Mutating a minibinder against the ribosomal processing cysteine protease Prp

Target, Prp from Eubacteriales: MIHTVVFRDQEDRVRGFHISGHAGYGQAGEDVVCAAVSMLAINTANAIERLAEDRFSMTADDEKGDMLYSVEGIPSREASLLLEALVLGLEGMADDENYAEYIDLTFQEV

Starting binder, 76 residues: QSKRNFESREDWKKAMREYLEELEEEYEELLEEVNSDDFSFFAAPSGIDTETYREALKIFLIYALSAIRALLRLLD

Folding the sequences together gives this model.
Amino acid sequence: MIHTVVFRDQEDRVRGFHISGHAGYGQAGEDVVCAAVSMLAINTANAIERLAEDRFSMTADDEKGDMLYSVEGIPSREASLLLEALVLGLEGMADDENYAEYIDLTFQEV
Amino acid sequence: QSKRNFESREDWKKAMREYLEELEEEYEELLEEVNSDDFSFFAAPSGIDTETYREALKIFLIYALSAIRALLRLLD
């Protein structure tokens, strides 16, 4: 199971996300979903770096299959739009009957 | 002196649209390659077999393109 957690503040802005999953070997569908989620997350981080002025922190542990990303302070409109696009992609995967058994998406207030 | 500084909202919208349009085109081309029988020239990262990588790319491209198109509509 790939666990995706999106952090929202009290004004419902996306502040960051945490992606974690089964370390080592998973089922074939789980490996595919893990790779796809990682691609979405990395692409979002790169877009924010290129198109927004926000400062951010990102850590990843390839052995644990873990990624933590957070924007410093109140997110700009640019970063907010890109982070909402990530949420849209994660929601699509989590709602898809072919992939829903391999991914969950939860929201946490920060 | 940052490339990410935008002097106006219209400048920001233009930069975002250009980025998203370029990405959409690149991802549409990649999706065609992923769906082709000749998908042999896109090397998988170390430690992932080619078939797993091909399927992951397909899923990523489908949902990334959906998000890109939604963002482009918001910029209009």
């Amino acid at each position: 199971m790939i666990h995706t957690v999106v952090f929202r503040d009290q004004e419902d802005r996306v502040r960051g996300f945490h992606i974690s999953g089964h370390a080592g070997y998973g089922q074939a569908g789980e490996d595919v979903v893990c790779a796809a989620v990682s691609m979405l997350a990395i692409n979002t981080a790169n877009a924010i770096e290129r198109l927004a002025e926000d400062r951010f922190s990102m850590t990843a542990d390839d052995e644990k299959g873990d990624m933590l990303y957070s924007v410093e302070g109140i997110p700009s409109r640019e970063a907010s739009l890109l982070l909402e696009a990530l949420v849209l992609g994660l929601e699509g995967m989590a709602d898809d009957e072919n992939y829903a058994e391999y991914i969950d998406l939860t929201f946490q207030e920060v | 002196q940052s490339k990410r500084n935008f002097e106006s909202r219209e400048d920001w919208k233009k930069a975002m649209r250009e980025y998203l349009e370029e990405l959409e085109e690149e991802y549409e081309e990649l999706l065609e390659e992923v769906n082709s029988d000749d998908f042999s020239f896109f090397a998988a990262p170390s430690g992932i077999d080619t078939e797993t990588y091909r399927e992951a790319l397909k899923i990523f491209l489908i949902y990334a393109l959906s998000a890109i198109r939604a963002l482009l509509r918001l910029l209009d």

The site on the target is mostly helical. It takes in the stretches from Asp31 to Leu51 and from Arg77 to Met93, along with loop residues Asp96 and Tyr99. Every structure and binding effect here comes from computation, not experiment. The starting binder, which has no reliable modelled pose, is the first incumbent, meaning the best design so far. Each mutant is made from the incumbent and compared with it.

1. Aspartate in place of Thr52, in binder helix 3, where no contacts can yet be assigned. Predicted binding is preserved. The added negative charge leaves the pose unresolved, and Thr52 stays.

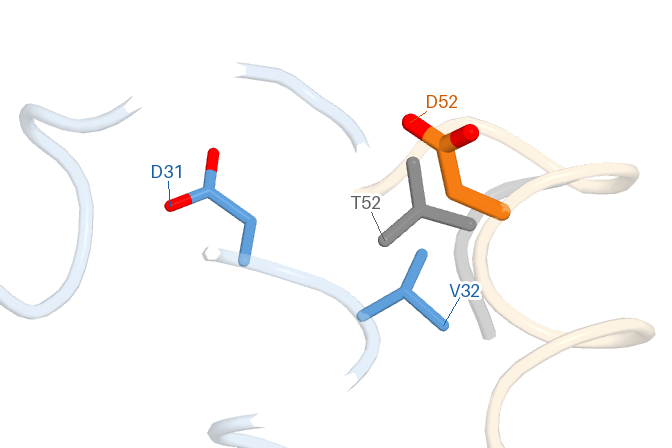
Aspartate in place of Thr52 near target Asp31 and Val32, with the old side chain gray, the new one orange and target residues blue. In every panel, a dashed line is a polar contact in that particular model; only those that persist from model to model count as bonds in the text.

2. Phenylalanine in place of Tyr53, removing a hydroxyl from helix 3 of the still unplaced binder. Against the target, this gives essentially no change in computed affinity. No dependable pose emerges, and Tyr53 stays.

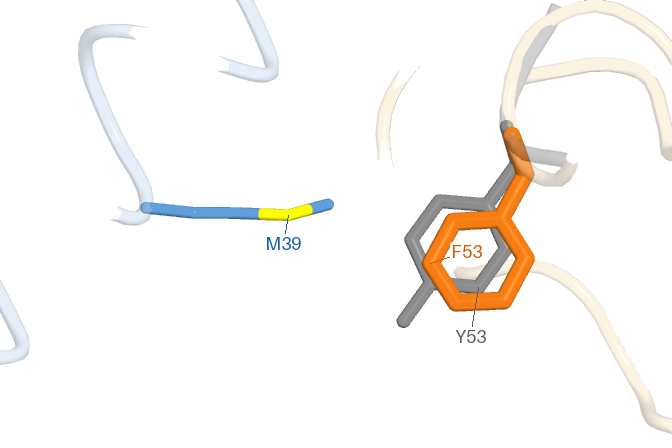
Phenylalanine in place of Tyr53, with target Met39.

3. Asparagine in place of Phe6, in helix 1, and valine in place of Ile59, in helix 3; neither original has known partners. The mutant shows about the same predicted binding. The smaller side chains do not settle the pose, and neither is kept.

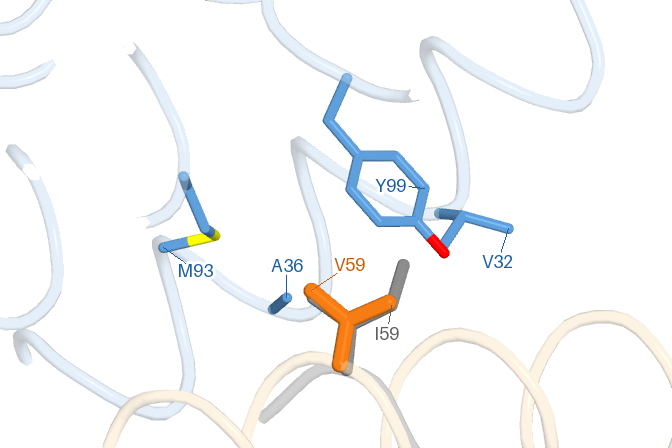
Valine in place of Ile59, with target Val32, Ala36, Met93 and Tyr99.

4. Glutamine in place of Glu55 and tyrosine in place of Phe60, both in helix 3 and without assignable contacts. The mutant is predicted to bind about as strongly as the incumbent. Its placement remains uncertain, so this says little about either position, and both mutations are dropped.

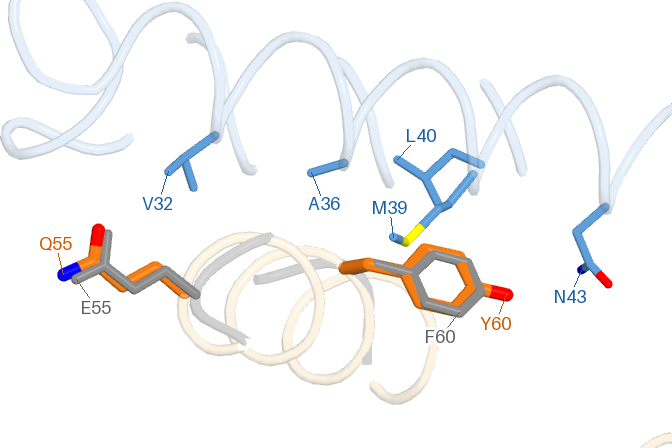
Glutamine in place of Glu55 and tyrosine in place of Phe60, with target Val32, Ala36, Met39, Leu40 and Asn43.

5. Leucine in place of Ile59 and valine in place of Ser66, again in helix 3 with no established contacts. The pair appears favorable to predicted binding, and both are kept. A credible pose now forms, with Leu59 against target Val33, Ala36, Met93 and Tyr99, while Val66 makes no lasting contact. Leucine branches farther from the backbone than isoleucine and may fit this hydrophobic patch better, but the credit cannot be divided.

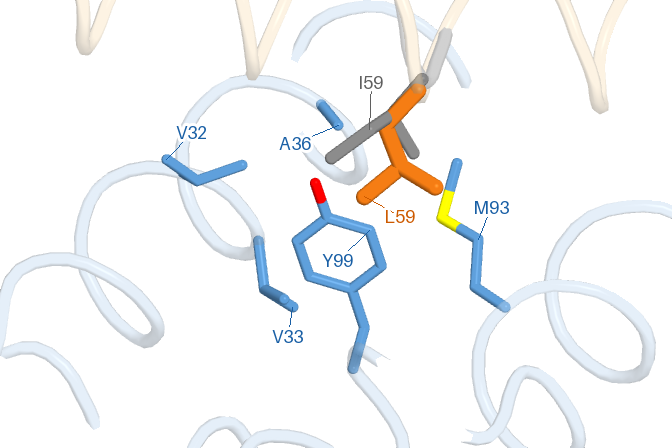
Leucine in place of Ile59, with target Val32, Val33, Ala36, Met93 and Tyr99.

6. Tyrosine in place of Phe6, which rests on target Leu51, and valine in place of Leu59, which sits in that hydrophobic patch. Predicted binding is diminished. The pose becomes unreliable again. Valine may be too short for the patch, or the new hydroxyl may be unwelcome; both mutations are discarded.

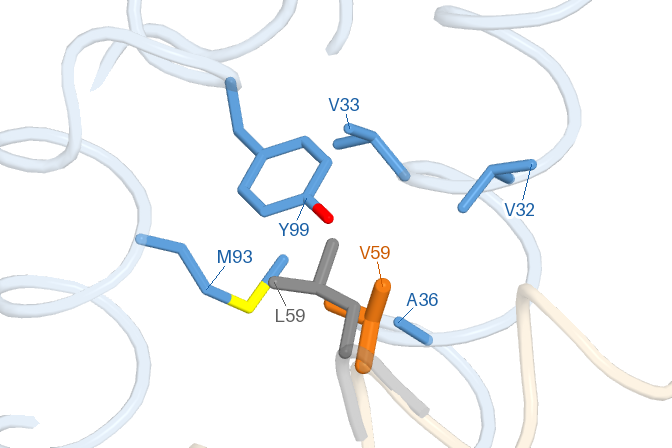
Valine in place of Leu59, with target Val32, Val33, Ala36, Met93 and Tyr99.

7. Arginine in place of Leu74, a helix 3 residue with no consistent target contact. The result is a gain in computed affinity, and Arg74 is carried forward. It finds no steady partner either, while binder Tyr19 leaves target Arg50 and binder Glu55 loses its hydrogen bond to target Tyr99. The contacts do not explain the gain.

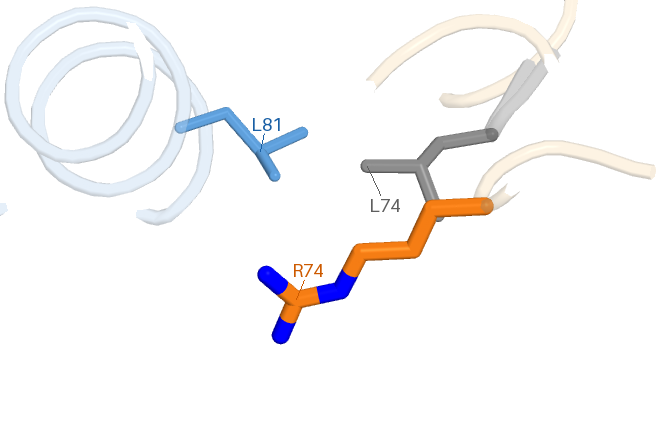
Arginine in place of Leu74, with target Leu81.

8. Lysine in place of Arg4, a binder loop residue that grazes target Arg50 and Glu53. The mutant shows roughly unchanged predicted binding. Lys4 brushes only Arg50, while binder Lys3 meets target Glu53 and binder Tyr19 returns to Arg50. Swapping positive side chains at the rim seems to matter little, and Arg4 stays.

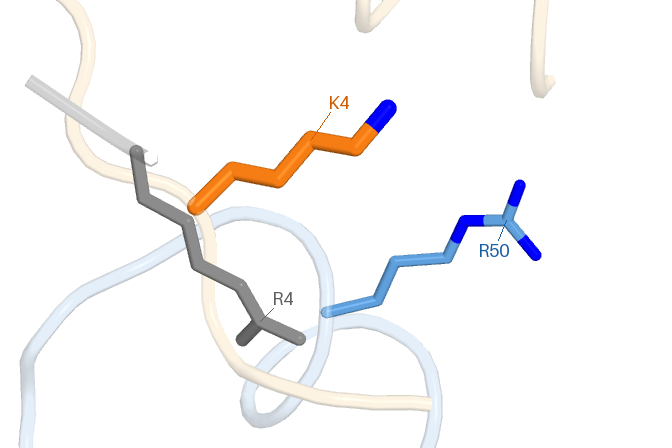
Lysine in place of Arg4 near target Arg50, with the old binder laid onto the new pose.

9. Phenylalanine in place of Tyr63, in helix 3, which lies over target Gly89, Gly92, Met93 and Asp96 and hydrogen-bonds to that aspartate. The mutant is predicted to bind far less strongly than the incumbent. No reliable pose survives. Only a hydroxyl has been removed, so its bond to Asp96 probably anchors the ring over the flat surface the glycines offer. Tyr63 stays.

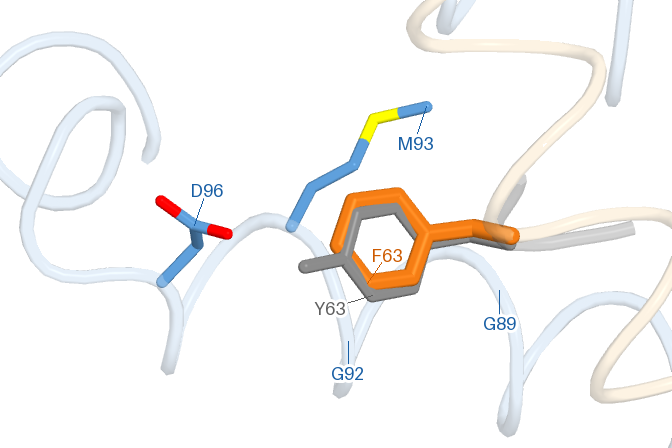
Phenylalanine in place of Tyr63, with target Gly89, Gly92, Met93 and Asp96.

10. Tyrosine in place of Phe6, which now touches target Glu78, and phenylalanine in place of Trp12, which lies against target Arg77, Glu78 and Leu81. This helix 1 pair appears strongly unfavorable to predicted binding. The binder can no longer be placed with confidence. Shrinking the tryptophan may cost packing, though Tyr6 could contribute, and neither is kept.

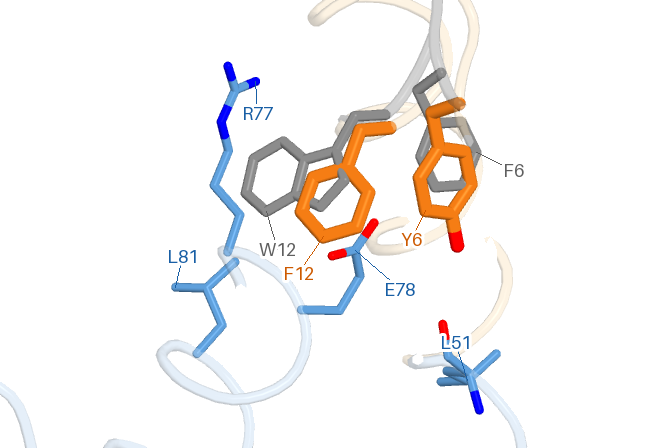
Tyrosine in place of Phe6 and phenylalanine in place of Trp12, laid onto the earlier design's pose, with target Leu51, Arg77, Glu78 and Leu81.

11. Phenylalanine in place of both Trp12, which contacts target Arg77, Glu78 and Leu81, and Tyr63, the partner of target Asp96. Predicted binding is sharply diminished, and the pose is lost. The Tyr63 mutation does this much alone, so little is learned about Trp12. Both originals stay.

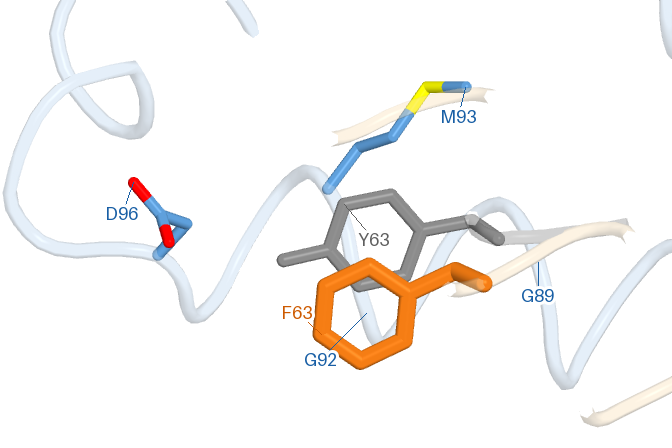
Phenylalanine in place of Tyr63, with target Gly89, Gly92, Met93 and Asp96.

12. Aspartate in place of Glu55, which leans on target Val32, and isoleucine in place of Arg74, which has no regular partner. The result is a loss in computed affinity. Asp55 still touches Val32, as binder Leu59 now does, Ile74 makes no steady contact, and binder Met16 leaves target Glu78. A hydrophobic residue at 74 may undo the earlier gain, but the shorter acid could also be responsible. Neither is kept.

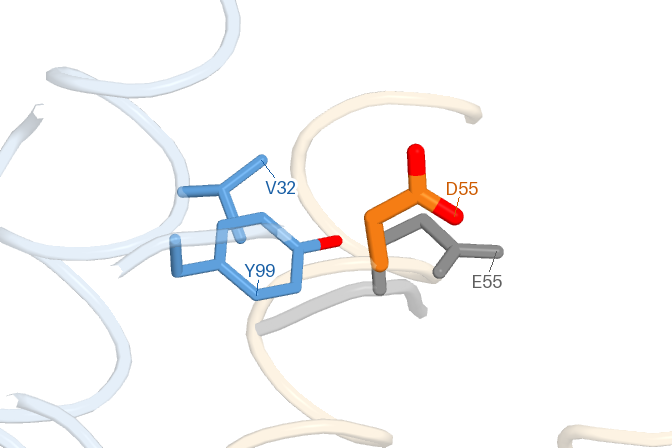
Aspartate in place of Glu55, with target Val32 and Tyr99.

13. Glutamate in place of Leu59, which packs against target Val33, Ala36, Met93 and Tyr99, and alanine in place of Arg74, which lacks a stable contact. The mutant shows greatly reduced predicted binding and no dependable pose. Burying a carboxylate among hydrophobic side chains is the likely cost, although Arg74 is lost too. The incumbent stands.

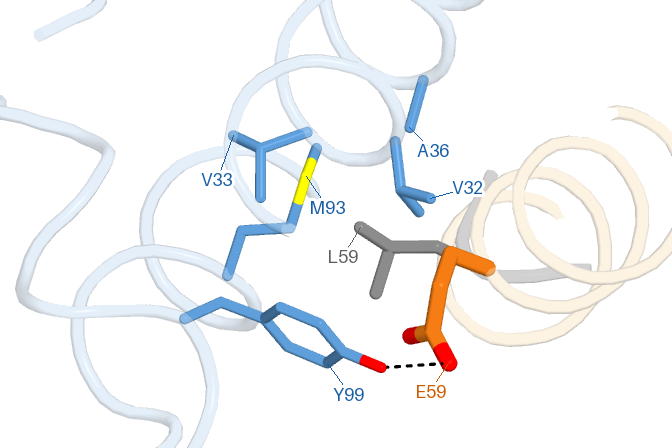
Glutamate in place of Leu59, with target Val32, Val33, Ala36, Met93 and Tyr99.

14. Methionine in place of Ile48, in the binder loop before helix 3, which does not consistently reach the target. The mutant is predicted to bind more strongly and becomes the incumbent. Met48 settles against target Ala35. Its longer, flexible side chain probably spans a gap that isoleucine cannot.

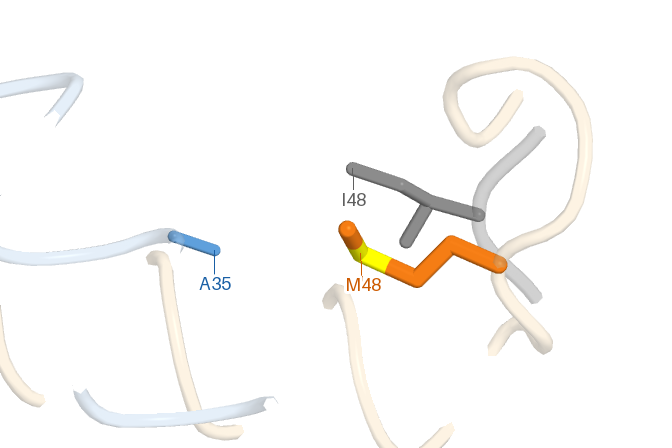
Methionine in place of Ile48, with target Ala35.

15. Phenylalanine in place of Trp12 alone, at its contact with target Arg77, Glu78 and Leu81. The mutation appears strongly unfavorable to predicted binding. Phe12 touches the same residues, so the partners alone do not explain the loss. The broader indole presumably covers them more fully, and Trp12 stays.

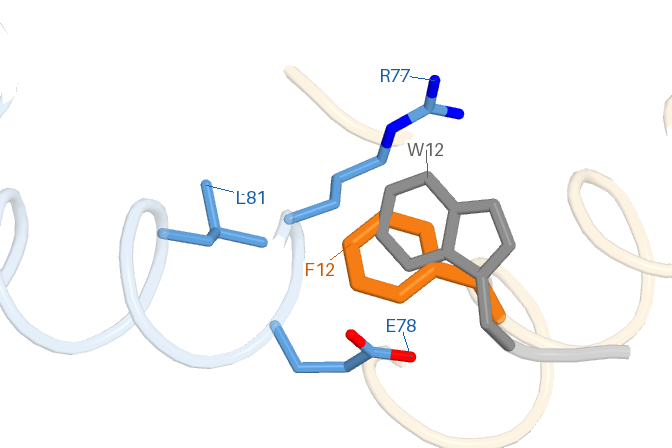
Phenylalanine in place of Trp12, with target Arg77, Glu78 and Leu81.

16. Tyrosine in place of Ala56, which sits against target Val32 and Ala35, and valine in place of Leu71, which meets target Leu81 and Ala85, both in helix 3. Predicted binding is greatly diminished. Tyr56 trades Val32 for Ala36, and Val71 loses Ala85. Binder Trp12, Met16 and Thr52 also part from target Arg77, Glu78 and Asp31, respectively. The bulky ring may wedge the helices apart while valine falls short; the effects are not separated, and both mutations are dropped.

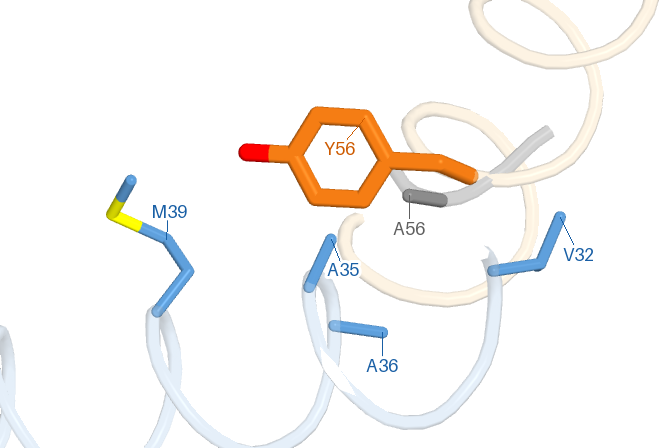
Tyrosine in place of Ala56, with target Val32, Ala35, Ala36 and Met39.

17. Glutamine in place of Leu23, in helix 1 with no persistent contact, and valine in place of Thr52, which touches target Asp31 and Val32. The pair gives a gain in computed affinity, and both are kept. Gln23 skims target Asn43, Val52 retains the threonine's partners, and binder Ala56 gains target Ala36. A methyl replacing the hydroxyl may suit Val32, and an amide may suit Asn43, but neither mutation is tested alone.

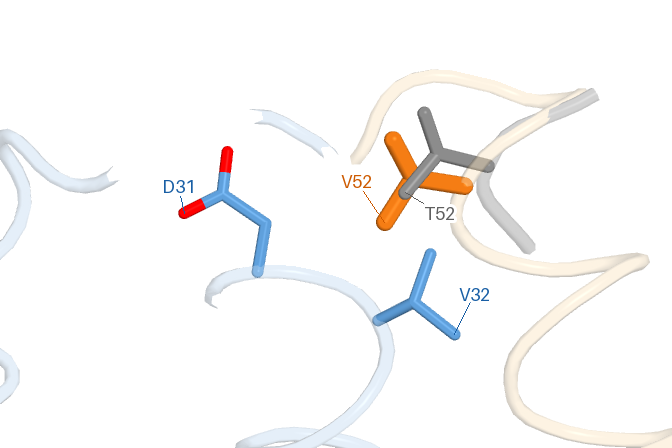
Valine in place of Thr52, with target Asp31 and Val32.

Mutant 17 is the best overall, with a confident modelled interface and far better predicted binding than the start. It carries Gln23, Met48, Val52, Leu59, Val66 and Arg74.

Final binder: QSKRNFESREDWKKAMREYLEEQEEEYEELLEEVNSDDFSFFAAPSGMDTEVYREALKLFLIYALVAIRALLRRLD

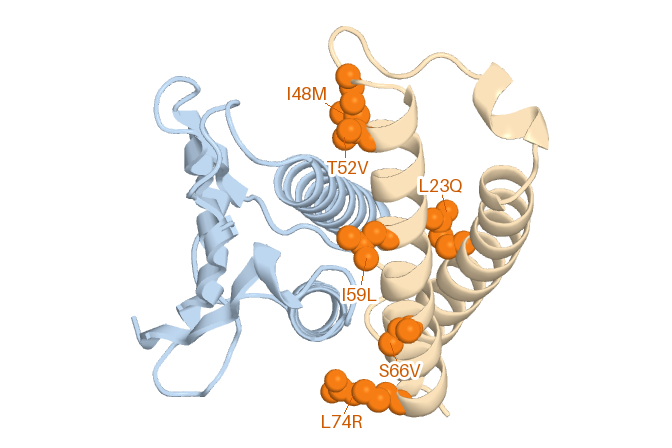
The final complex, with the target pale blue, the binder pale orange and side chains that differ from the start as orange spheres.

The predictions favor a binder whose helix 3 lays mostly hydrophobic side chains along the target's helices, supported by helix 1. Single mutations give the clearest evidence: tyrosine at 63 to hydrogen-bond with target Asp96, tryptophan at 12 against target Arg77 and Leu81, methionine at 48 to reach target Ala35, and arginine over leucine at 74 despite its lack of steady contacts. Paired mutations suggest leucine at 59 for the patch around target Val33 and Met93, a small residue at 56, leucine at 71 and perhaps valine at 52.

The final model also packs binder Met16 and Tyr19 around target Leu51, and binder Tyr53, Leu57 and Phe60 on target Met39. Binder Tyr27 and Glu55 hydrogen-bond to target Asn43 and Tyr99, respectively, though none of these preferences is tested alone in a defined pose. The predictions disfavor phenylalanine at 12 or 63 and, less certainly, a charged or shortened residue at 59, bulk at 56 and a shorter side chain at 71.